Computed Effects of Substitutions in a Nanobody Against a Lipocalin-like Domain-Containing Protein

The target was a lipocalin-like domain-containing protein; the sequence used may be one domain of it.

Target sequence: MKNAIMLLVLALFATSVHSQSLTQKDLTGTWLVTNVENSSSNLKMATAMKNAIINLYADNSFEIKEKQDDGTYSYKTTTNKNATWSYNPSTQTISTTRSKMTLKVSQSGGKTYFADADSGLKFEVTKPI

Starting nanobody sequence, the first baseline: EVQLVESGGGLVQAGGSLRLSCAASGRTSGVYSIGWFRQAPGKERTFVARIFRRVDHTYYADSVKGRFTISRDNAKNTVYLQMNSLKPEDTAIYYCAAETSDKGAPPYAYWGQGTQVTVSS

Computed backbone of the complex, before any changes:
Amino acid sequence: MKNAIMLLVLALFATSVHSQSLTQKDLTGTWLVTNVENSSSNLKMATAMKNAIINLYADNSFEIKEKQDDGTYSYKTTTNKNATWSYNPSTQTISTTRSKMTLKVSQSGGKTYFADADSGLKFEVTKPI
Amino acid sequence: EVQLVESGGGLVQAGGSLRLSCAASGRTSGVYSIGWFRQAPGKERTFVARIFRRVDHTYYADSVKGRFTISRDNAKNTVYLQMNSLKPEDTAIYYCAAETSDKGAPPYAYWGQGTQVTVSS
């Protein structure tokens, strides 16, 4: 009885973890940053990334549009136009070129997160399309 | 290409209300948000409000918070701006603009031609 219950629980957890893994296709598209956790790690970047758009294109190009800090509420592309992204599903990590961002992808409580190793910030993200 | 058409503008007394509409047509599948902007005579165009297409996330300029409400009807590809407690300083041409997922697109790549709102004392 105890061993069967323990194996069932482990199987359910293993299945749940495996089924929560995102693919490169799942990541391709437009992401809205709805919240920034650990903002004290880099307050300037946390402010800039709140409500930012992260575009991960199918051709592996990548861009970020940040709200300008000038009261106009306009957005400016802040990434190099030749920046690219790639994804390692084994580590669930987005790597970029021409940018310092390395983003660990996770899901919790029905939400998706991109955690940036360089800044220590954790972006809560959603697809707005 | 996305086409945007504003409607609902007009003349209203101070304290009154108007509801603006922004109808989107054309290649709208990549549009993720619609914003409202306004331009008073002789002034720069300024942000009013923004709504995302499929996420309940709105943003308002401080000058309109509590008086204006942005909403959407995705089935009609239409965004609304309900403007209550209007003041003479709300007098402007109101434009809607679209943000798209097109690679390399500037912020708010597509604009309507505007609708006039005039608030009399």

All structures and all changes in binding reported here were computed; none was measured.

1. The first variant combined Tyr32Phe in CDR1 with Ser101Arg and Pro107Lys in CDR3, and its predicted binding was strongly reduced. In the baseline, Tyr32 packed against the target's Thr30, Ile53, Pro128 and Ile129, Pro107 lay on the target's Tyr75, and Ser101 made only slight contact. The variant's modelled complex was too uncertain for new contacts to be read. Two added positive charges may have suited this largely uncharged surface poorly, but the three substitutions were not separated. The baseline was kept.

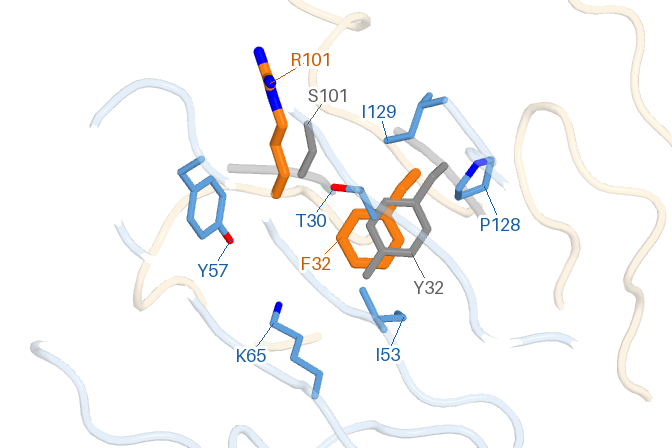
Close-up of Tyr32Phe and Ser101Arg, with the old side chains in gray, the new ones in orange and target residues, including Thr30, Ile53, Pro128 and Ile129, in blue. Here and below, any dashes link polar atoms that lie close in one sampled model; the text goes by what most predictions agree on, which may be fewer bonds.

2. Gly104Asn and Ala105Ser, neighbors in CDR3, were introduced together, and the variant came out behind in the prediction. Gly104 had only grazed the target's Tyr57 and Glu63, while the backbone of Ala105 hydrogen-bonded to the target's Lys65. No reliable arrangement was predicted for the variant, so the fate of that bond is unknown. Both new side chains are larger and more polar than the old ones, which may have disturbed a close-fitting stretch of loop. Neither substitution was carried forward.

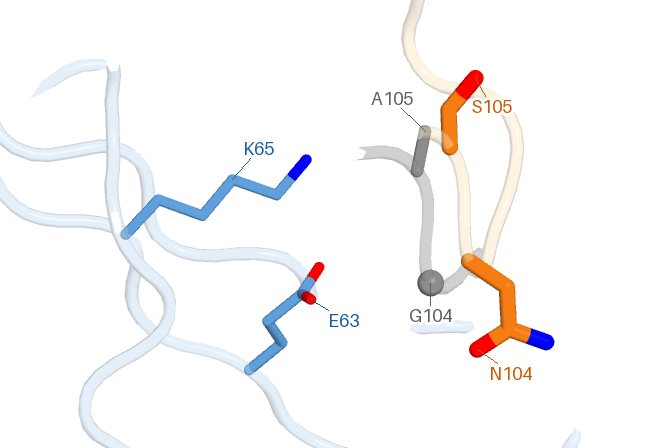
Close-up of Gly104Asn and Ala105Ser near the target's Glu63 and Lys65.

3. Lys103Asn and Pro107Leu, both in CDR3, were predicted to be very harmful as a pair. Lys103 had packed on the target's Tyr57, formed a salt bridge with its Asp59 and hydrogen-bonded to its Ser61; Pro107 had rested on Tyr75. The model gave no dependable view of the replacements. Asparagine carries no charge and could not have kept the salt bridge, a likely part of the loss, although the share due to Pro107Leu cannot be told. The baseline stayed unchanged.

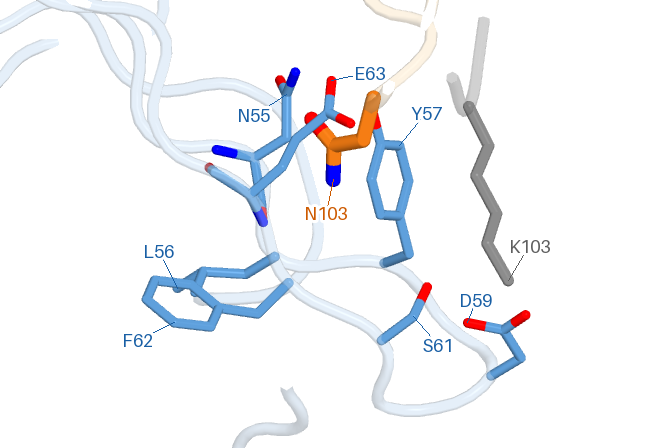
Close-up of Lys103Asn, with the variant laid onto the earlier design's pose, near the target's Tyr57, Asp59 and Ser61.

4. This variant carried Tyr32Phe in CDR1 with Thr100Ser and Asp102Arg in CDR3, and its predicted binding was improved. Phe32 packed on the target's Ile53, Tyr75 and Ile129, giving up the earlier contacts with Thr30 and Pro128. Residues 100 and 102 still made only slight contact, with Lys65 and Tyr57 respectively. Elsewhere, the Arg50 side chain gained a hydrogen bond to the backbone of Tyr73, Val55 packed on Leu32, and Ser101 packed on Thr30. The less polar phenylalanine probably suited its nonpolar neighbors, but the gain belongs to the set of three. All three substitutions entered the baseline.

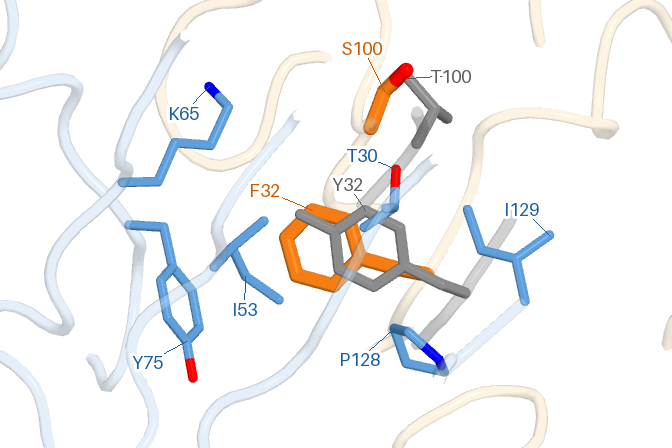
Close-up of Tyr32Phe and Thr100Ser near the target's Ile53, Lys65, Tyr75 and Ile129.

5. Val55Tyr in CDR2 was paired with Pro107Met in CDR3, and the predicted effect was strongly negative. Val55 had packed on the target's Leu32, Thr126 and Pro128, and Pro107 on its Tyr75. The predicted complex was not settled enough to show what replaced these contacts. Tyrosine is much bulkier than valine and may not have fitted the space, but the pairing leaves the cause open. The baseline was retained.

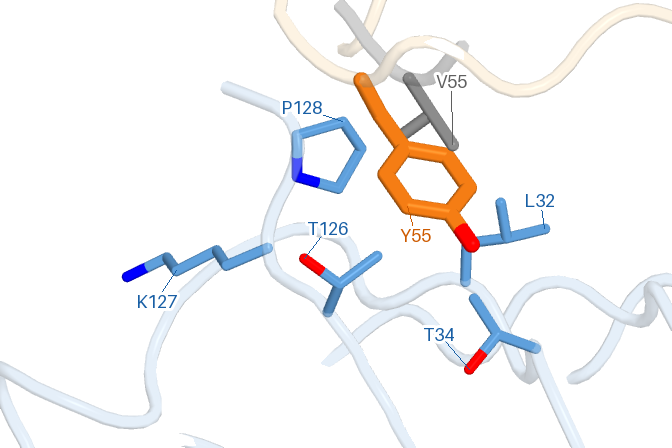
Close-up of Val55Tyr near the target's Leu32, Thr126 and Pro128.

6. Ser101Ala, a single substitution in CDR3, came out ahead in the prediction. Ser101 had packed on and hydrogen-bonded to the target's Thr30, while its backbone hydrogen-bonded to Tyr57. Ala101 kept the packing and the backbone bond but lost the hydrogen bond to Thr30. The side chain of Tyr108 gained a hydrogen bond to the backbone of Thr72. A small nonpolar side chain appears sufficient here, though the contacts do not fully explain why it was better. Ala101 joined the baseline.

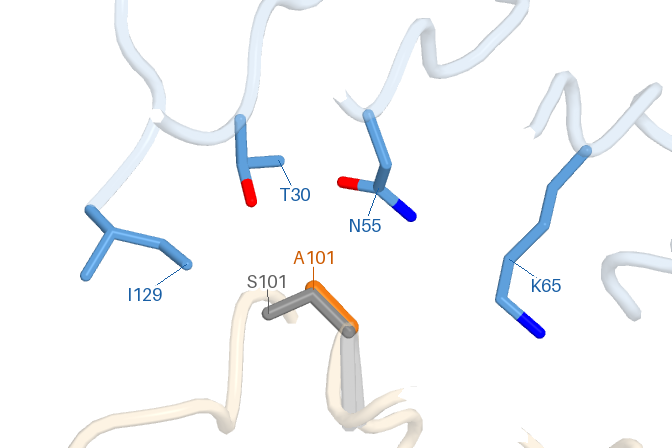
Close-up of Ser101Ala near the target's Thr30 and Asn55.

7. With Tyr59Arg in CDR2, predicted binding was essentially unchanged. Tyr59 had hydrogen-bonded to the target's Asn51, whereas Arg59 packed on its Tyr73. His57 came to pack on Asn51, but the Arg50 side chain lost its hydrogen bond to the backbone of Tyr73. These gains and losses may have roughly balanced. The baseline kept Tyr59.

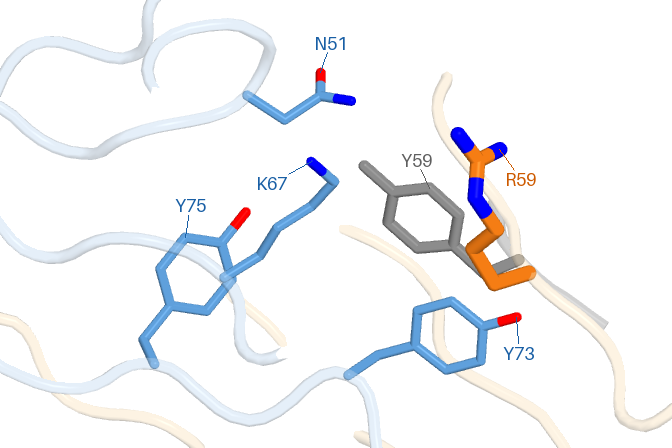
Close-up of Tyr59Arg near the target's Asn51 and Tyr73.

8. Arg54Asn in CDR2 and Gly104Arg in CDR3 were made together, and the combination was predicted to be helpful. Asn54 kept the backbone-to-backbone hydrogen bond with the target's Pro128 and the packing on Pro128 and Ile129, and its side chain added a hydrogen bond to the backbone of Ile129. Arg104, where glycine had barely met Glu63, packed on Lys81; its backbone hydrogen-bonded to Glu63 and its side chain to the backbone of Thr79. The added polar contacts on both sides plausibly account for the gain, but their shares are unknown. Both substitutions were adopted.

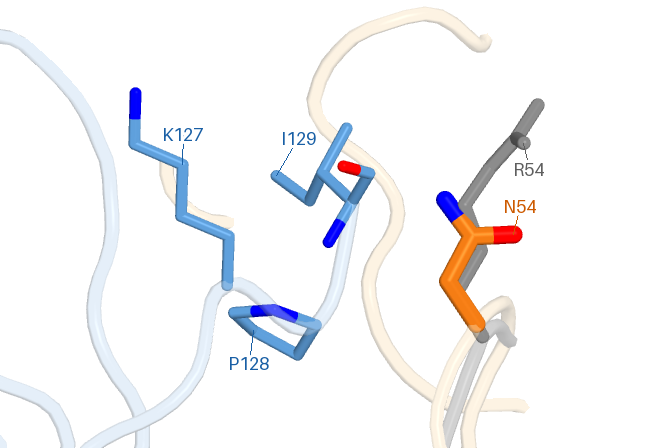
Close-up of Arg54Asn near the target's Pro128 and Ile129.

9. His57Asp in CDR2 was also predicted to be helpful. In the current baseline, His57 only skimmed the target's Asn51, and Asp57 did the same. The substitution brought in a negative charge, but the listed contacts do not show why that should have been an advantage. Asp57 was carried forward.

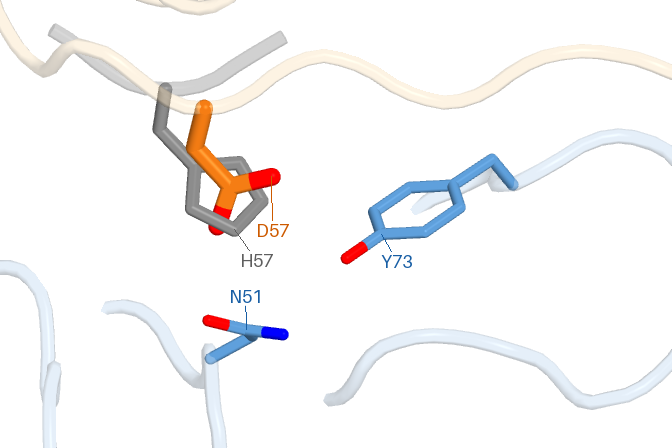
Close-up of His57Asp near the target's Asn51 and Tyr73.

10. Glu99Ser in CDR3 left the variant far behind the baseline in the prediction. Glu99 had packed on the target's Ser74 and Tyr75, with its side chain hydrogen-bonded to the backbone of Tyr75. The model did not place the variant with confidence. Serine is shorter and uncharged, so it probably could not replace both the packing and the hydrogen bond. Glu99 was kept.

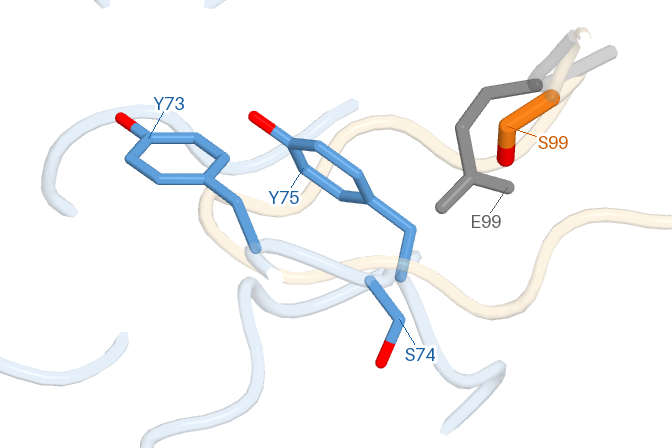
Close-up of Glu99Ser, with the variant laid onto the earlier design's pose, near the target's Ser74 and Tyr75.

11. Gly30Ser in CDR1 was predicted to be harmless, with binding about the same as the baseline's. Both glycine and serine made only marginal contact with the target's Ile129. A small side chain at the rim of the interface probably had little to gain or lose. The baseline retained Gly30.

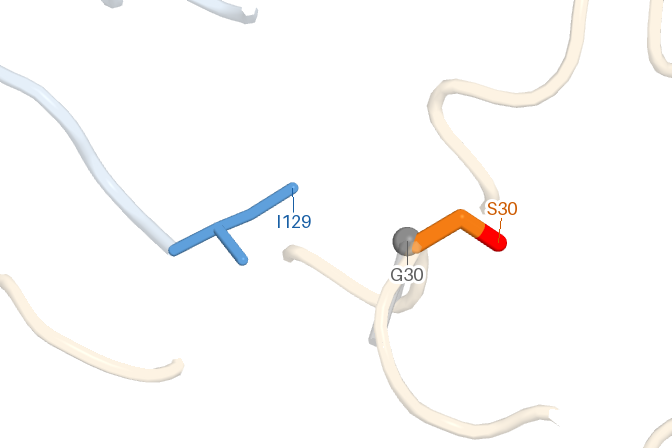
Close-up of Gly30Ser near the target's Ile129.

12. Val31Ile and Ser33Leu, both in CDR1, were introduced together, and predicted binding was improved. Residue 31 touched the target's Ile129 only lightly before and after. Ser33 had made no steady contact with the target, whereas Leu33 packed on its Tyr73. That new nonpolar contact with an aromatic ring is the likelier source of the gain, although the two substitutions were not tested apart. Both became part of the baseline.

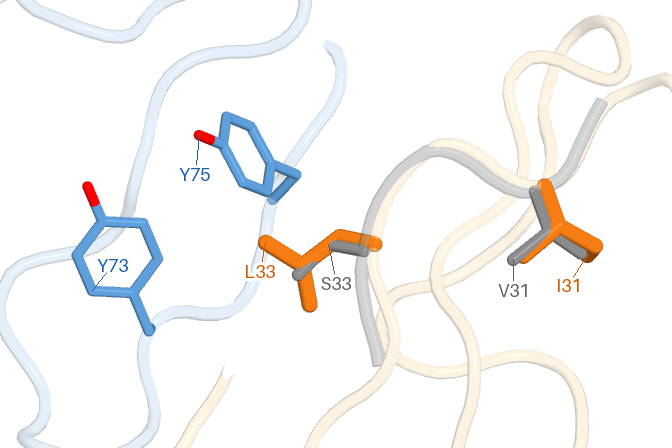
Close-up of Val31Ile and Ser33Leu near the target's Tyr73 and Tyr75.

13. Pro107Val, tested alone in CDR3, was predicted to be very harmful. Pro107 had packed on the target's Tyr75, and no trustworthy placement was obtained for Val107. Because valine is also nonpolar and similar in size, loss of proline's rigid ring may have mattered more than loss of greasy surface. Proline stayed in the baseline.

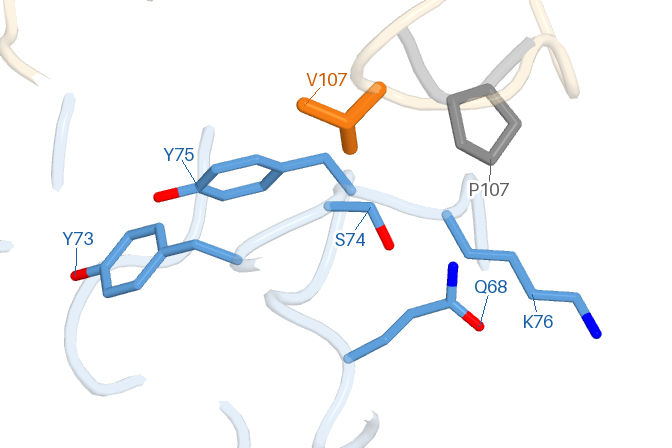
Close-up of Pro107Val, with the variant laid onto the earlier design's pose, near the target's Tyr73, Ser74 and Tyr75.

14. Ala105Ser, now without a partner, strongly reduced predicted binding. The backbone of Ala105 had hydrogen-bonded to the target's Lys65; Ser105 held no steady contact with the target, and Tyr108 stopped packing on Thr72. Even one added hydroxyl group seems to have been poorly tolerated in this position. The baseline kept Ala105.

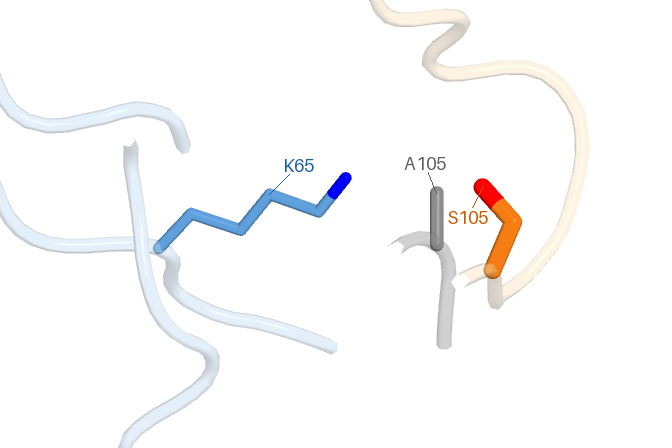
Close-up of Ala105Ser near the target's Lys65.

15. Tyr59Ala in CDR2 and Tyr108Ala in CDR3 were combined, and the variant fell far behind in the prediction. Position 59 packed on the target's Tyr73 with either residue. Tyr108, by contrast, had packed on Thr72, Tyr73 and Ser74, with its side chain hydrogen-bonded to the backbone of Thr72 and Tyr73, and Ala108 held no steady contact. Glu99 also lost its packing on Ser74, and the Asn54 side chain exchanged its hydrogen bond to the backbone of Ile129 for one to that of Pro128. Loss of the large aromatic side chain at 108 is the probable main cause, though the pair was not split. Both tyrosines remained.

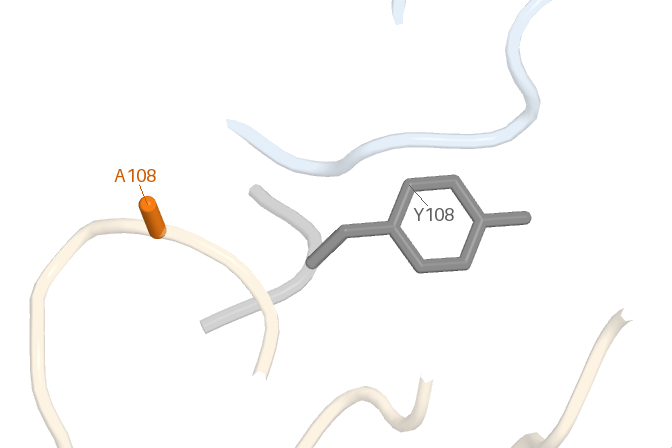
Close-up of Tyr108Ala, with the old binder laid onto the new pose; no target residue is close enough to be drawn.

16. Ile31Phe in CDR1 was joined with Pro107Arg and Tyr108Arg in CDR3, and the predicted effect was strongly negative. Ile31 had only brushed the target's Ile129, but Pro107 had packed on Tyr75, and Tyr108 had held Thr72, Tyr73 and Ser74 by packing and side-chain hydrogen bonds. The variant's own contacts could not be modelled reliably. Replacing a nonpolar ring and an aromatic one with two charged chains probably removed much of this grip, but no single substitution can be blamed. None was retained.

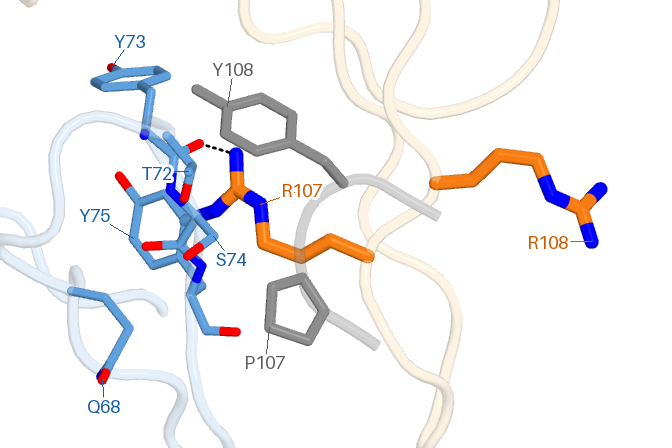
Close-up of Pro107Arg and Tyr108Arg near the target's Thr72, Tyr73, Ser74 and Tyr75.

17. Gly30Ser in CDR1, Asn54Gly in CDR2 and Arg102Tyr in CDR3 formed one variant, for which a large loss of binding was predicted. Gly54 kept the backbone-to-backbone hydrogen bond with the target's Pro128 but lost the packing on Pro128 and Ile129 and the side-chain bond to the backbone of Ile129. Residues 30 and 102 made only slight contact before and after. Glu99 gained a salt bridge with Lys65, and Arg104 gained packing on Tyr57 and a side-chain hydrogen bond to the backbone of Phe62; against this, Phe32 left Tyr75, Phe37 left Thr72 and Glu99 left Ser74. Since Gly30Ser alone had been harmless, the missing side chain at 54 is a reasonable suspect, but Arg102Tyr may have contributed. The baseline did not change.

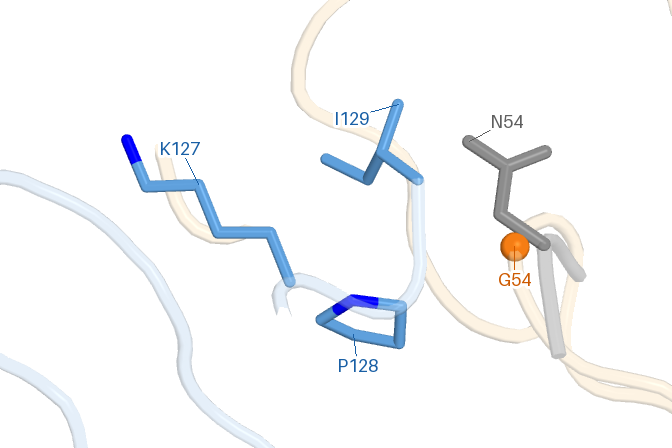
Close-up of Asn54Gly near the target's Pro128 and Ile129.

18. Asn54Phe in CDR2 and Pro107Ala in CDR3 were made together, and they were predicted to be very harmful. Phe54 still packed on the target's Pro128 and Ile129 but lost both hydrogen bonds there. Ala107 only lightly met Ser74 and Tyr75, where proline had packed on Tyr75. Phe32 lost its packing on Pro128 and Ile129, and Val55 its packing on Pro128; new contacts from Phe52 to Asn51 and from the backbone of Ala101 to Asn55 did not compensate. A nonpolar ring cannot replace asparagine's polar side chain, and alanine is smaller than proline, so both changes may have contributed. Neither was carried forward.

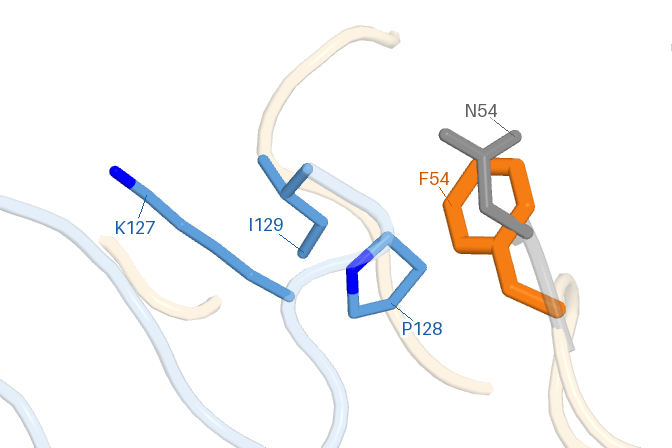
Close-up of Asn54Phe near the target's Pro128 and Ile129.

The overall best design was therefore the baseline set by Val31Ile and Ser33Leu. It also carried Tyr32Phe, Arg54Asn, His57Asp, Thr100Ser, Ser101Ala, Asp102Arg and Gly104Arg, and its predicted binding was far better than that of the starting nanobody.

Final nanobody sequence: EVQLVESGGGLVQAGGSLRLSCAASGRTSGIFLIGWFRQAPGKERTFVARIFRNVDDTYYADSVKGRFTISRDNAKNTVYLQMNSLKPEDTAIYYCAAESARKRAPPYAYWGQGTQVTVSS

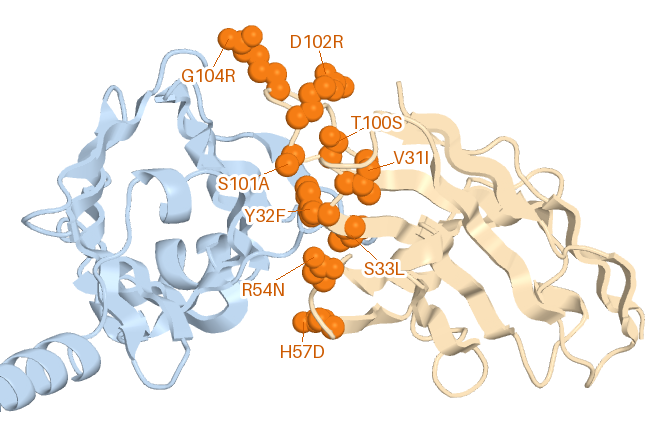
The whole final complex, with the target in pale blue, the binder in pale orange and the side chains that differ from the start shown as orange spheres.

What this target wants from a binder

The predictions favor a binder that covers the target's Thr72 to Tyr75 stretch with nonpolar and aromatic side chains. Tyr108 of the binder should stay aromatic and able to hydrogen-bond: both variants that replaced it were much worse, although each carried other changes. Proline is favored at 107. Valine failed there alone, and lysine, leucine, methionine, arginine and alanine all appeared in losing combinations. Glu99 should be kept, since serine was strongly unfavorable. Leucine at 33 is a promising addition against Tyr73, tested only alongside Val31Ile.

Around the target's Pro128 and Ile129, asparagine at 54 combines packing with hydrogen bonding. Glycine and phenylalanine each lost part of that combination, though always beside other substitutions. Phenylalanine at 32 suits the nonpolar surface nearby, and valine at 55 is the safer choice over tyrosine, with the same caution about combined changes.

Along the target's Tyr57 to Lys65 stretch, small residues are favored where the binder's backbone makes the contact: alanine at 101 and, most clearly, alanine at 105, where serine alone was very harmful. Lys103 is best kept for its salt bridge with Asp59, although its replacement was tested only with a change at 107. Arginine at 104 appeared in a winning pair, and asparagine there in a losing one.

Positions 30 and 59 look more forgiving, as Gly30Ser and Tyr59Arg were each neutral alone. Aspartate at 57 is favored for reasons the contacts do not reveal. Above all, the predictions advise against disturbing Glu99, Ala105 and Pro107, the positions where a single substitution was enough to cause a large predicted loss.